Side-chain swaps in a minibinder for a bacterial sliding clamp

The starting design is an 82-residue minibinder that lays two helices and their connecting loop against its target, a DNA polymerase III beta sliding clamp central domain-containing protein from Streptosporangiaceae.

The target sequence, which may be one domain of the protein: MTTQTTATRPGEITLTMTGRELRHFLGAVLPHAGTDPGFPPLTMVTLDAADGHLHALATDRYTLGITRHPLPEPTPGQLTVTVPAAALRAVTRQIAPRADVRLTLTGEGLTIEQLSDPHLTYRLPASTEHPFLPDWRPWLAQRARLAPDPVLTGPRGVALNPAYLARFRAATRDGLPLELRPAGKALFVTCGTHFLGVLMPMDLSQARAATPDPLTGWLPAVPAAVATLGRVAC

The starting binder sequence: LRDYTDQEVKELEEEYEQTKVAIKAAKKLKKAAKKKIKKGKGALDPPLFMKAFKNYIKFLKQKKKDLKELLKEIYAQRRANA

Predicted starting complex, target first:
């Protein structure tokens, strides 16, 4: 695998990857992007080149995913643009997994080139919609450092919406596990070093107060003879 | 005010109507989101999202106003030149 660069003009970020890597990079975050045209800012993917990586971020306000890919050269400062998630979904379906792909990011948008068999160019202009979460780094840091809320550490464990949990399946590469870390009332989801996400568990405290622990019915009863073995007179 | 073609005016009129539809859709979505927040449905940062909905609706209302004023000026210019 090569991530070799070509010469880059000022204010322009260029990197190469395989089509498979592109599909993983975008595929990890696209499930988190909103699809409701009534609020376009959430239907965008934020592309953020800084800290030696290109980041892609999406959220629909219920889950959030961020993926990153190393840049071949350090970039001074930070470049942030937004691109419609629908356009990125369409392009990822068109790119051959084994092709070499060049990404060029500027303030004007993202260009994705399949470099052979055939040579294809997809120009994705930057959206005029502002990023929904422009200061995502401090937002994450504030939340990731919170002590776990008691709702997440109780004896019956964490309750999750399975549809939201399923969105994180796309983050895994090469069988890497998801790691779920409670912080505040959220679960922070990591997969290797390339993916970070946030999932809000369901609060079942009222239902749990009203019902027995469902695990109890699966466990054998304690025999009466064993229960009375503590018959030592004190 | 430059001369606008009939096609350009038609496009502006369509954009104005589409902006009205977008305002209604955004308000409906904001109302639905507010209801889910009151039910405690797992939103990541409710104050941030509600502010974002408010700001987007404010932007659309300004766009609608600007389009209406532009069309009014175009129609007035056409009547003056008739």
């Amino acid at each position: 695998m090569t991530t070799q660069t070509t010469a880059t003009r000022p204010g322009e970020i260029t990197l190469t990857m395989t089509g498979r890597e592109l599909r993983h990079f975008l595929g990890a975050v696209l499930p988190h992007a909103g699809t409701d045209p009534g609020f376009p800012p959430l239907t965008m993917v934020t592309l953020d080149a800084a800290d030696g990586h290109l980041h892609a971020l999406a959220t629909d306000r219920y889950t959030l995913g961020i993926t990153r890919h190393p840049l071949p050269e350090p970039t001074p400062g930070q470049l942030t643009v937004t691109v419609p998630a629908a356009a990125l979904r369409a392009v990822t379906r068109q790119i051959a997994p084994r092709a070499d792909v060049r990404l060029t990011l500027t303030g004007e948008g993202l260009t994705i080139e399949q470099l052979s068999d055939p040579h294809l160019t997809y120009r994705l202009p930057a959206s005029t919609e502002h990023p929904f979460l422009p200061d995502w780094r401090p937002w994450l840091a504030q939340r990731a450092r919170l002590a776990p809320d008691p709702v997440l550490t109780g004896p019956r464990g964490v309750a999750l919406n399975p549809a939201y949990l399923a969105r994180f399946r796309a983050a895994t590469r090469d069988g890497l596990p998801l790691e779920l870390r409670p912080a505040g009332k959220a679960l922070f989801v990591t997969c290797g070093t390339h993916f970070l996400g946030v999932l809000m568990p369901m609060d079942l405290s009222q239902a749990r107060a009203a019902t027995p622990d469902p695990l109890t019915g699966w466990l054998p009863a304690v025999p009466a003879a064993v229960a009375t073995l503590g018959r030592v007179a004190c | 005010l430059r001369d606008y073609t009939d096609q350009e005016v038609k496009e502006l009129e369509e954009e104005y109507e589409q902006t009205k539809v977008a305002i209604k859709a955004a308000k409906k979505l904001k109302k639905a989101a507010k209801k889910k927040i009151k039910k405690g449905k797992g939103a990541l940062d409710p104050p941030l999202f509600m502010k974002a909905f408010k700001n987007y609706i404010k932007f659309l209302k300004q766009k609608k106003k600007d389009l209406k004023e532009l069309l009014k000026e175009i129609y007035a210019q056409r009547r003056a030149n008739a």

From the binder's first helix, Leu29 rests on a target loop at Asp36, Gly38 and Phe39. In the binder's loop, Leu44 makes a backbone-to-backbone hydrogen bond with target Arg61 and nestles among that residue, Tyr62, Thr63, Leu64, Trp139, Val198 and Met200. Its neighbor Asp45 hydrogen-bonds to target Trp139 and forms a salt bridge with Arg143. Along the binder's second helix, Phe49 meets target Arg61 and Phe132, Ala52 meets Phe132, Phe53 meets Phe39 and Arg61, and Tyr56 covers Phe39, Pro40 and Pro41. All structures and binding effects described here are computed predictions, and none is a laboratory measurement.

The first variant, F49H, decreases predicted affinity. The binder's phenylalanine lies against target Arg61 and Phe132, whereas the histidine version cannot be placed on the target with confidence. Histidine is smaller and more polar, so the starting interface may have too little support elsewhere to absorb the change. The starting design remains the running best.

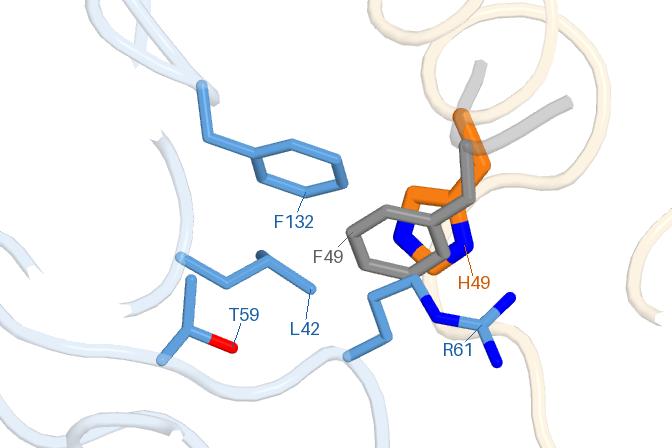
The F49H swap, with the old side chain in gray, the new one in orange, and target Leu42, Thr59, Arg61 and Phe132 in blue. The close-ups each come from a single predicted structure, whose polar contacts are dashed; a bond that most other predictions lack is treated as absent in the text.

With F49Y at the same position, predicted affinity is about unchanged. Tyrosine keeps the contacts with target Arg61 and Phe132, reaches Phe39 and Leu42, and hydrogen-bonds to Arg61. Elsewhere, binder Phe59 gains target Glu129 while binder Leu29 loses Asp36. The new hydrogen bond may only repay the cost of taking a hydroxyl out of water. The swap is not kept.

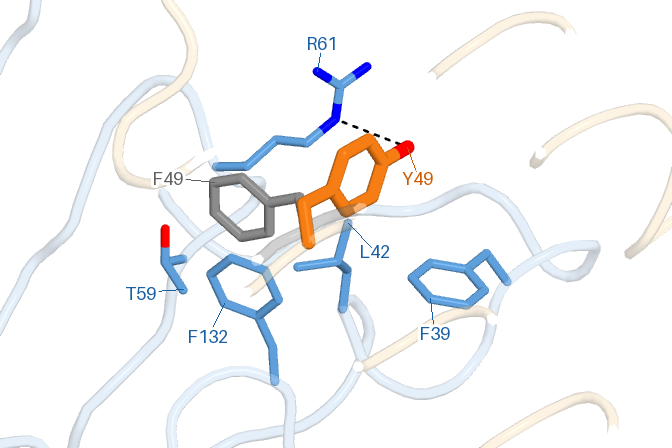
F49Y among target Phe39, Leu42, Thr59, Arg61 and Phe132.

Predicted affinity decreases with A52Y, one turn along the second helix. The alanine's methyl group sits against target Phe132, and replacing it with tyrosine leaves no reliable model of the complex. A large, rigid ring probably lacks room where the helix passes so close to the target. Ala52 stays.

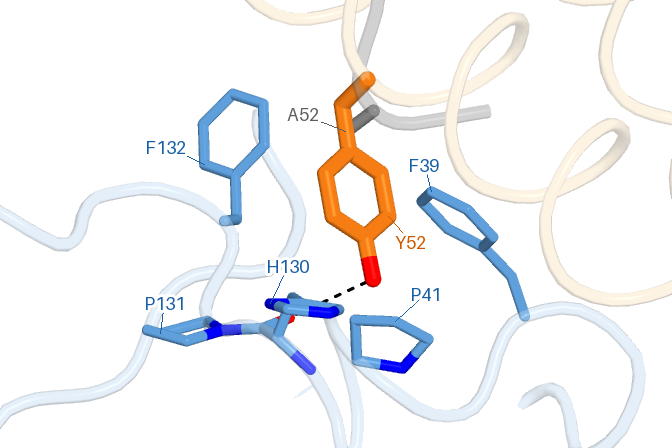
A52Y beside target Phe39, Pro41, His130, Pro131 and Phe132.

In the first helix, A25S leaves predicted affinity much the same. Alanine and serine alike only graze target Gly38, so the added hydroxyl finds no new partner. The model also brings binder Lys36 near the similarly charged target Arg61, without an evident net cost. The running best does not change.

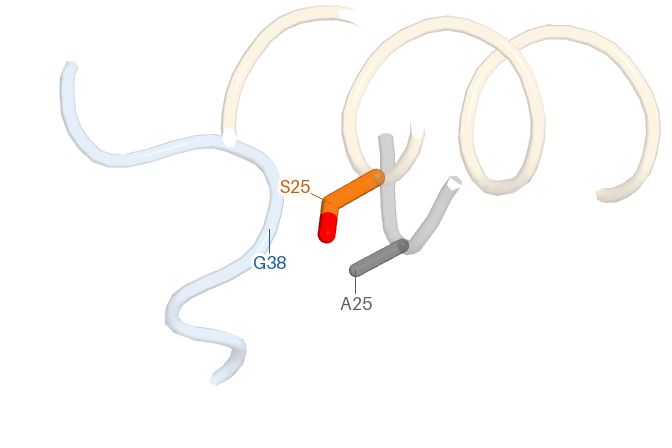
A25S next to target Gly38.

The swap Y56Q, in the second helix, decreases predicted affinity. Tyrosine spreads over target Phe39, Pro40 and Pro41, while glutamine yields no trustworthy bound arrangement. Aromatic faces pair well with proline rings and with other aromatics, and a flexible amide is probably a poor substitute on this patch. The tyrosine is retained.

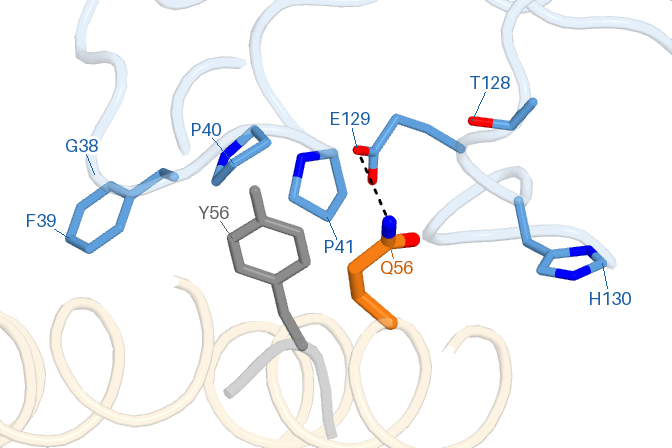
Y56Q with target Gly38 through Pro41 and Thr128 through His130.

For F53D, also in the second helix, predicted affinity decreases. Phenylalanine contacts target Phe39 and Arg61, but with aspartate the binder's placement becomes uncertain. Although an acid could in principle pair with the arginine, the likelier effect is a loss of nonpolar cover for Phe39 and a charge left in a greasy setting. The variant is set aside.

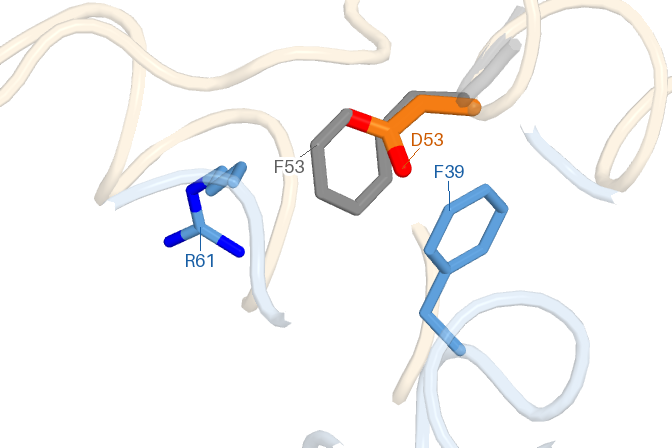
F53D laid onto the earlier design's pose, with target Phe39 and Arg61.

A26Y, in the first helix, brings a decrease in predicted affinity. The alanine just brushes target Gly38, and the tyrosine variant gives no dependable pose to inspect. A light contact need not mean spare room, and the ring may crowd the target loop. The starting design is still the running best.

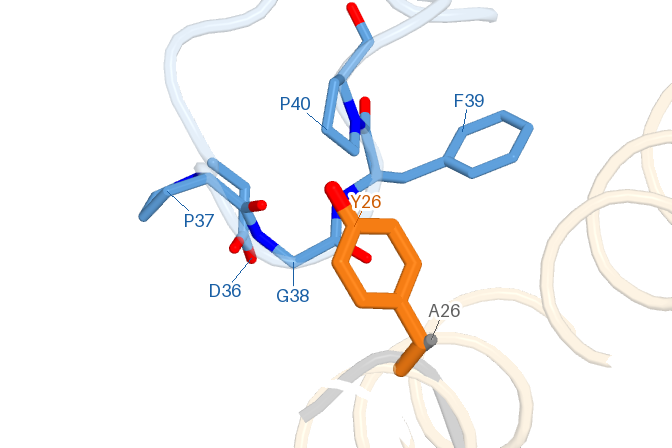
A26Y laid onto the earlier design's pose, beside target Asp36 through Pro40.

One turn further along, L29Y increases predicted affinity by a large margin. Tyrosine keeps leucine's contacts with target Asp36, Gly38 and Phe39, extends to Leu42 and hydrogen-bonds to Arg61. Binder Leu48 also gains target Trp139, and binder Phe59 gains Glu129. The longer aromatic side chain appears to fill the space beside the target loop more completely, while offering a polar tip to the arginine. This variant becomes the running best.

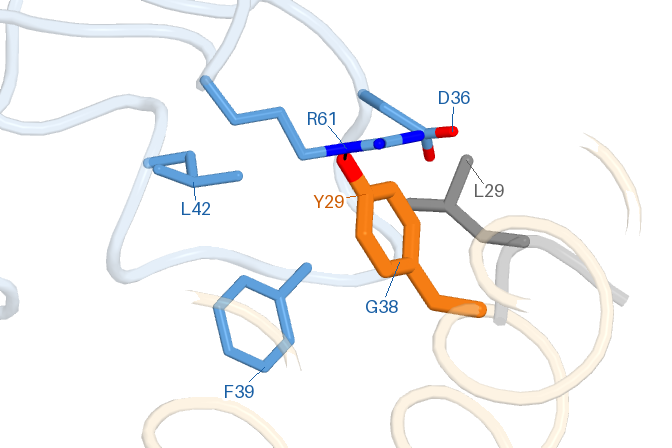
L29Y among target Asp36, Gly38, Phe39, Leu42 and Arg61.

On that background, A43Y in the binder's loop decreases predicted affinity. Alanine only skims target Arg61, Tyr62 and Met200, whereas tyrosine presses against Arg61 and Tyr62 and hydrogen-bonds to the arginine. These added contacts do not explain the result. Strain in the loop may contribute, as may a new approach of binder Glu15 to the likewise negative target Glu129. The swap is dropped.

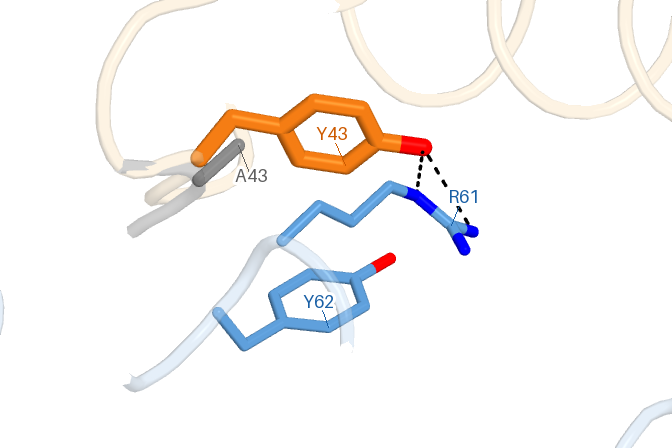
A43Y beside target Arg61 and Tyr62.

Predicted affinity holds about steady with F59Y, in the second helix. Phenylalanine leans on target Glu129, while tyrosine makes only glancing contact with Thr128, Glu129 and His130. Binder Asp45 also loses its packing against target Arg143. This position seems to lie at the rim of the interface, where either ring serves, and Phe59 stays.

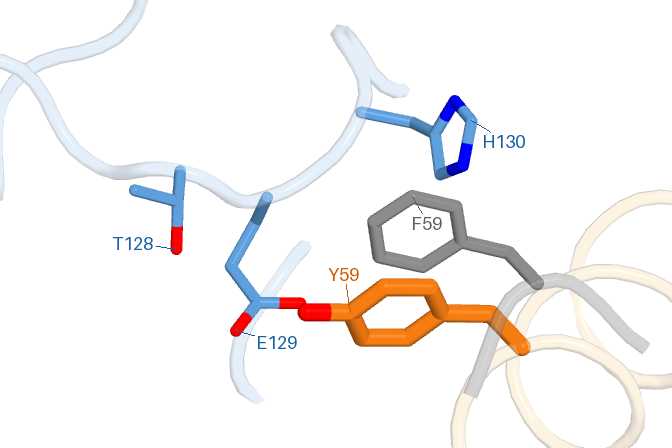
F59Y near target Thr128, Glu129 and His130.

For F53I, in the second helix, predicted affinity increases. Isoleucine keeps the contact with target Phe39 and gives up the one with Arg61. Around it, binder Leu44 gains target Trp139, binder Leu48 moves from Leu133 and Trp139 to Phe132, and binder Asp45 loses packing against Arg143. Taken with the aspartate variant, this suggests that the position needs a nonpolar partner for target Phe39, and that a compact one lets its neighbors settle better. F53I joins L29Y in the running best.

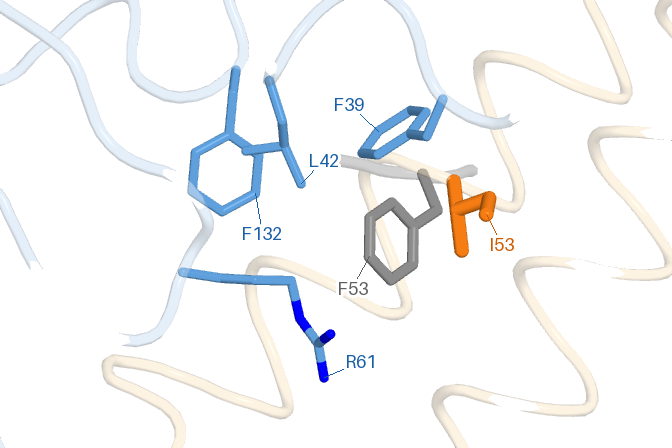
F53I with target Phe39, Leu42, Arg61 and Phe132.

The combination A43G+F49W+A52E makes no appreciable difference to predicted affinity. In the loop, glycine stays in faint contact with target Arg61, Tyr62 and Met200, as alanine does. In the second helix, tryptophan holds only target Arg61 where phenylalanine also holds Phe39 and Phe132, and glutamate keeps alanine's contact with Phe132. Binder Lys41 gains a backbone hydrogen bond to target Tyr62, and binder Tyr56 gains Pro41. Gains and losses may cancel, but the swaps cannot be judged separately, and the set is not adopted.

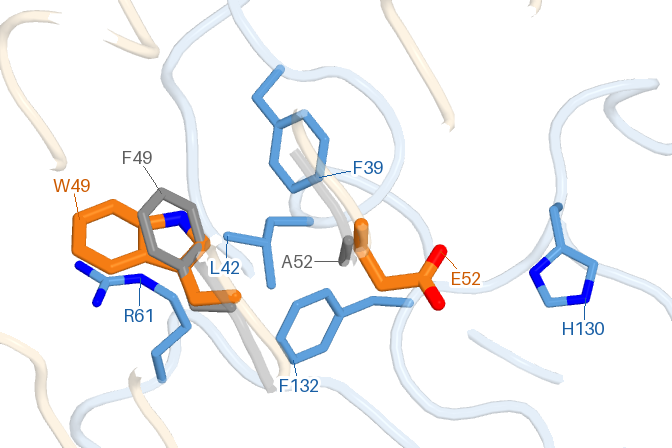
F49W+A52E among target Phe39, Leu42, Arg61, His130 and Phe132.

In the binder's loop, L44D decreases predicted affinity sharply. Leucine bonds backbone to backbone with target Arg61 and fits among Arg61, Tyr62, Thr63, Trp139, Val198 and Met200. Aspartate trades all of this for a salt bridge with Arg61, and the binder shifts. Binder Tyr29 loses target Asp36 and Gly38, binder Leu48 slides from Phe132 to Leu133, and binder Lys36 and Ala43 find target Tyr62 and Met200, respectively. An ion pair apparently cannot make up for vacating a largely hydrophobic pocket, and leucine stays.

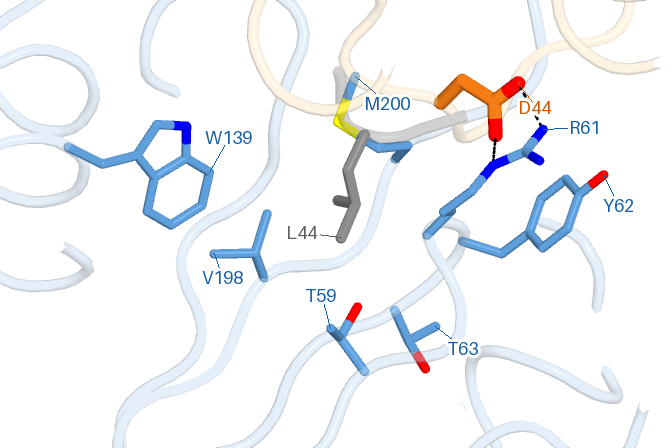
L44D with target Thr59, Arg61, Tyr62, Thr63, Trp139, Val198 and Met200.

The combination K39A+A43G+F49H increases predicted affinity. Position 39, in the first helix, has no lasting target contact as lysine or alanine, and position 43 still only skims target Arg61, Tyr62 and Met200. Histidine gives up phenylalanine's contact with target Phe39, keeps Arg61 and Phe132, and adds a hydrogen bond to Arg61. Binder Lys41 and Gly42 gain backbone hydrogen bonds to target Tyr62 and Arg61, respectively. Binder Tyr56 gains Pro41, while binder Leu44 loses Tyr62 and Thr63.

Glycine may let the loop bend toward the target, since the Lys41 bond appears in both variants carrying A43G, but no single swap can take the credit. F49H alone decreases predicted affinity in the starting design, so its effect may depend on the residues around it. All three swaps pass into the running best.

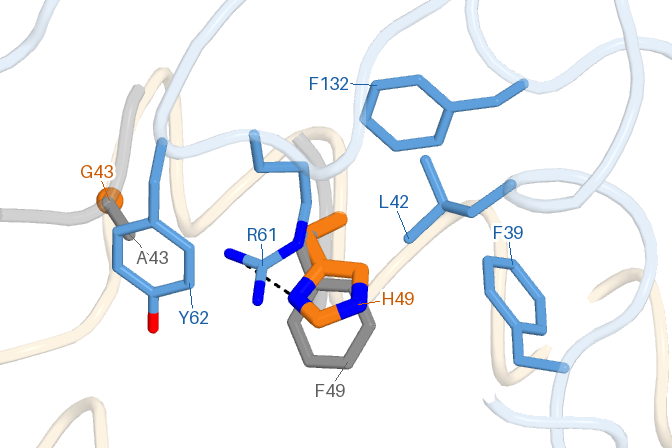
F49H+A43G beside target Phe39, Leu42, Arg61, Tyr62 and Phe132.

With L44Y in the loop, predicted affinity is essentially level. Tyrosine preserves the backbone bond to target Arg61 and the packing with Arg61, Trp139 and Val198. It loses Met200, adds Tyr62, Thr63 and Leu64, and hydrogen-bonds to Thr59. Binder Tyr29 gains a hydrogen bond to target Arg61 as binder Gly42 loses its own, and binder Asp45 loses packing against Trp139. The pocket seems to accept either bulky, uncharged side chain, and the running best keeps leucine.

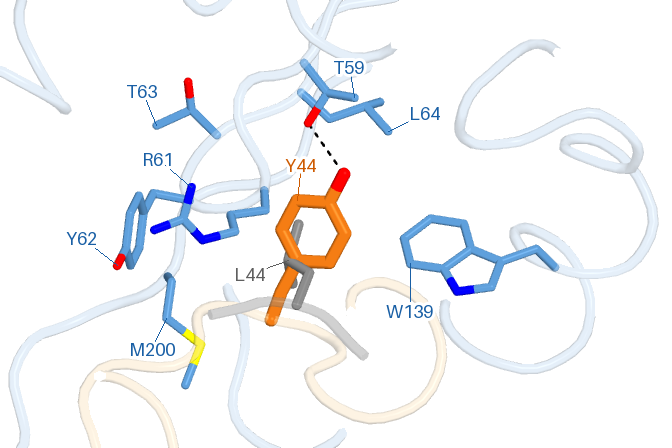
L44Y among target Thr59, Arg61 through Leu64, Trp139 and Met200.

L44D, now made in the running best with its altered loop, causes a large decrease in predicted affinity. Leucine holds target Arg61, Trp139, Val198 and Met200, and with aspartate no credible complex emerges. The same outcome on two backgrounds supports the inference that this pocket disfavors a short, charged side chain, even with more hydrogen bonds available nearby. The swap is discarded.

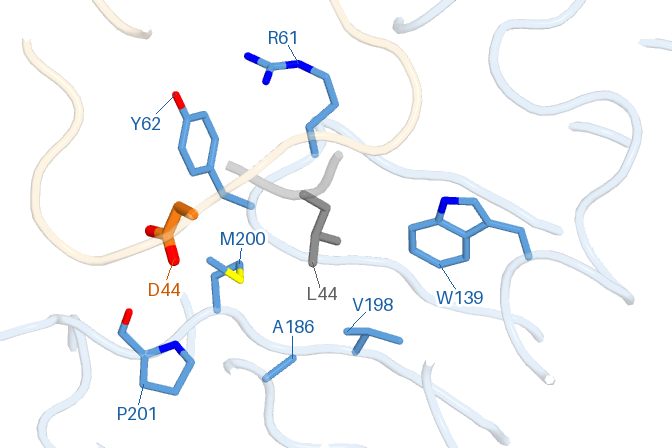
L44D laid onto the earlier design's pose, with target Arg61, Tyr62, Trp139, Ala186, Val198, Met200 and Pro201.

Predicted affinity scarcely moves with H49W, in the second helix. Tryptophan forfeits histidine's hydrogen bond to target Arg61 and its contact with Phe132, but spreads across Phe39, Leu42, Thr59, Arg61, Leu133 and Pro134. Binder Tyr29 gains packing and a hydrogen bond with target Arg61, binder Leu44 exchanges Trp139 for Tyr62, and the backbone bonds from binder Lys41 and Gly42 disappear. Broader packing plausibly offsets the lost polar contacts. His49 remains.

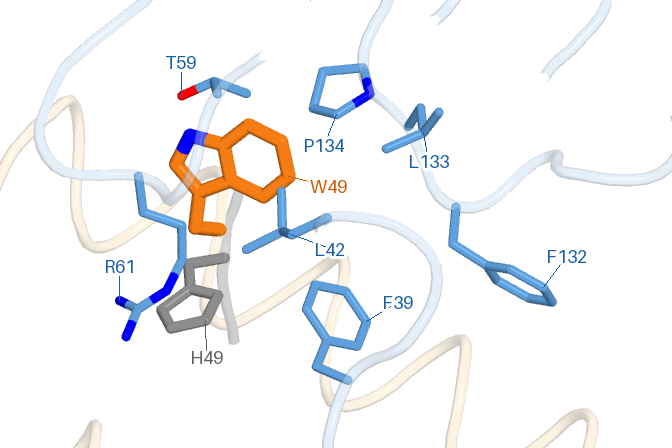
H49W with target Phe39, Leu42, Thr59, Arg61 and Phe132 through Pro134.

In the first helix, A26Q decreases predicted affinity. Where alanine hardly reaches target Gly38, glutamine hydrogen-bonds to its backbone. However, binder Tyr29 loses target Asp36 and Gly38. Binder Leu44 also trades Trp139 for Tyr62 and Thr63, and binder Leu48 gains Leu133. As with tyrosine at position 26, added bulk probably keeps the helix from lying close to the target loop. The alanine stays.

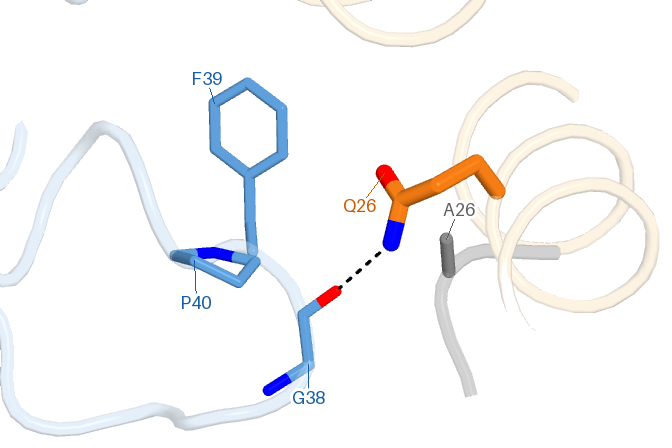
A26Q beside target Gly38, Phe39 and Pro40.

The best design overall carries L29Y+K39A+A43G+F49H+F53I. Its predicted affinity is far higher than that of the starting design, and its interface is modelled with confidence.

Its sequence: LRDYTDQEVKELEEEYEQTKVAIKAAKKYKKAAKKKIKAGKGGLDPPLHMKAIKNYIKFLKQKKKDLKELLKEIYAQRRANA

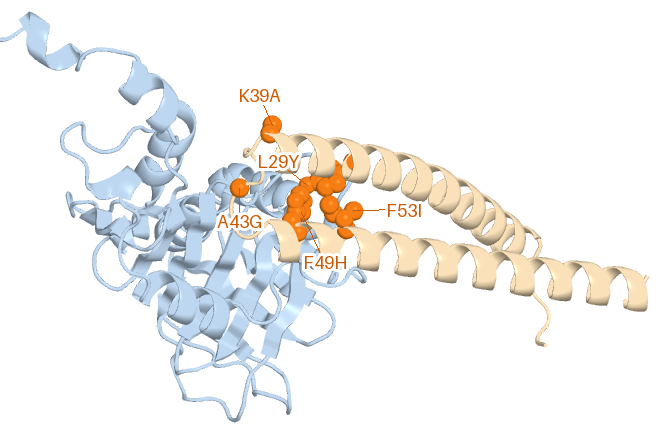
The whole final complex, with the target in pale blue, the binder in pale orange and the side chains that differ from the start as orange spheres.

The predictions favor a binder whose loop places a bulky, uncharged side chain at position 44, leucine or tyrosine, against target Trp139 and Val198 while its backbone bonds to Arg61. In the best design, binder Lys41 and Gly42 add backbone hydrogen bonds to target Tyr62 and Arg61. Binder Asp45 pairs with target Trp139 and Arg143, although no variant tests its importance. Around target Phe39, the favored binder residues are tyrosine at 29, a compact nonpolar isoleucine at 53 and tyrosine at 56. Binder position 49, facing target Arg61 and Phe132, accepts several aromatic rings, with histidine favored only alongside K39A+A43G in a design already carrying L29Y+F53I.

The predictions disfavor aspartate at binder positions 44 and 53, glutamine in place of the ring at 56, large side chains at 26, and tyrosine at 43 or 52. On this target, a new hydrogen bond or salt bridge is not expected to help if it costs the fit of the loop in its pocket or of the helices around target Phe39.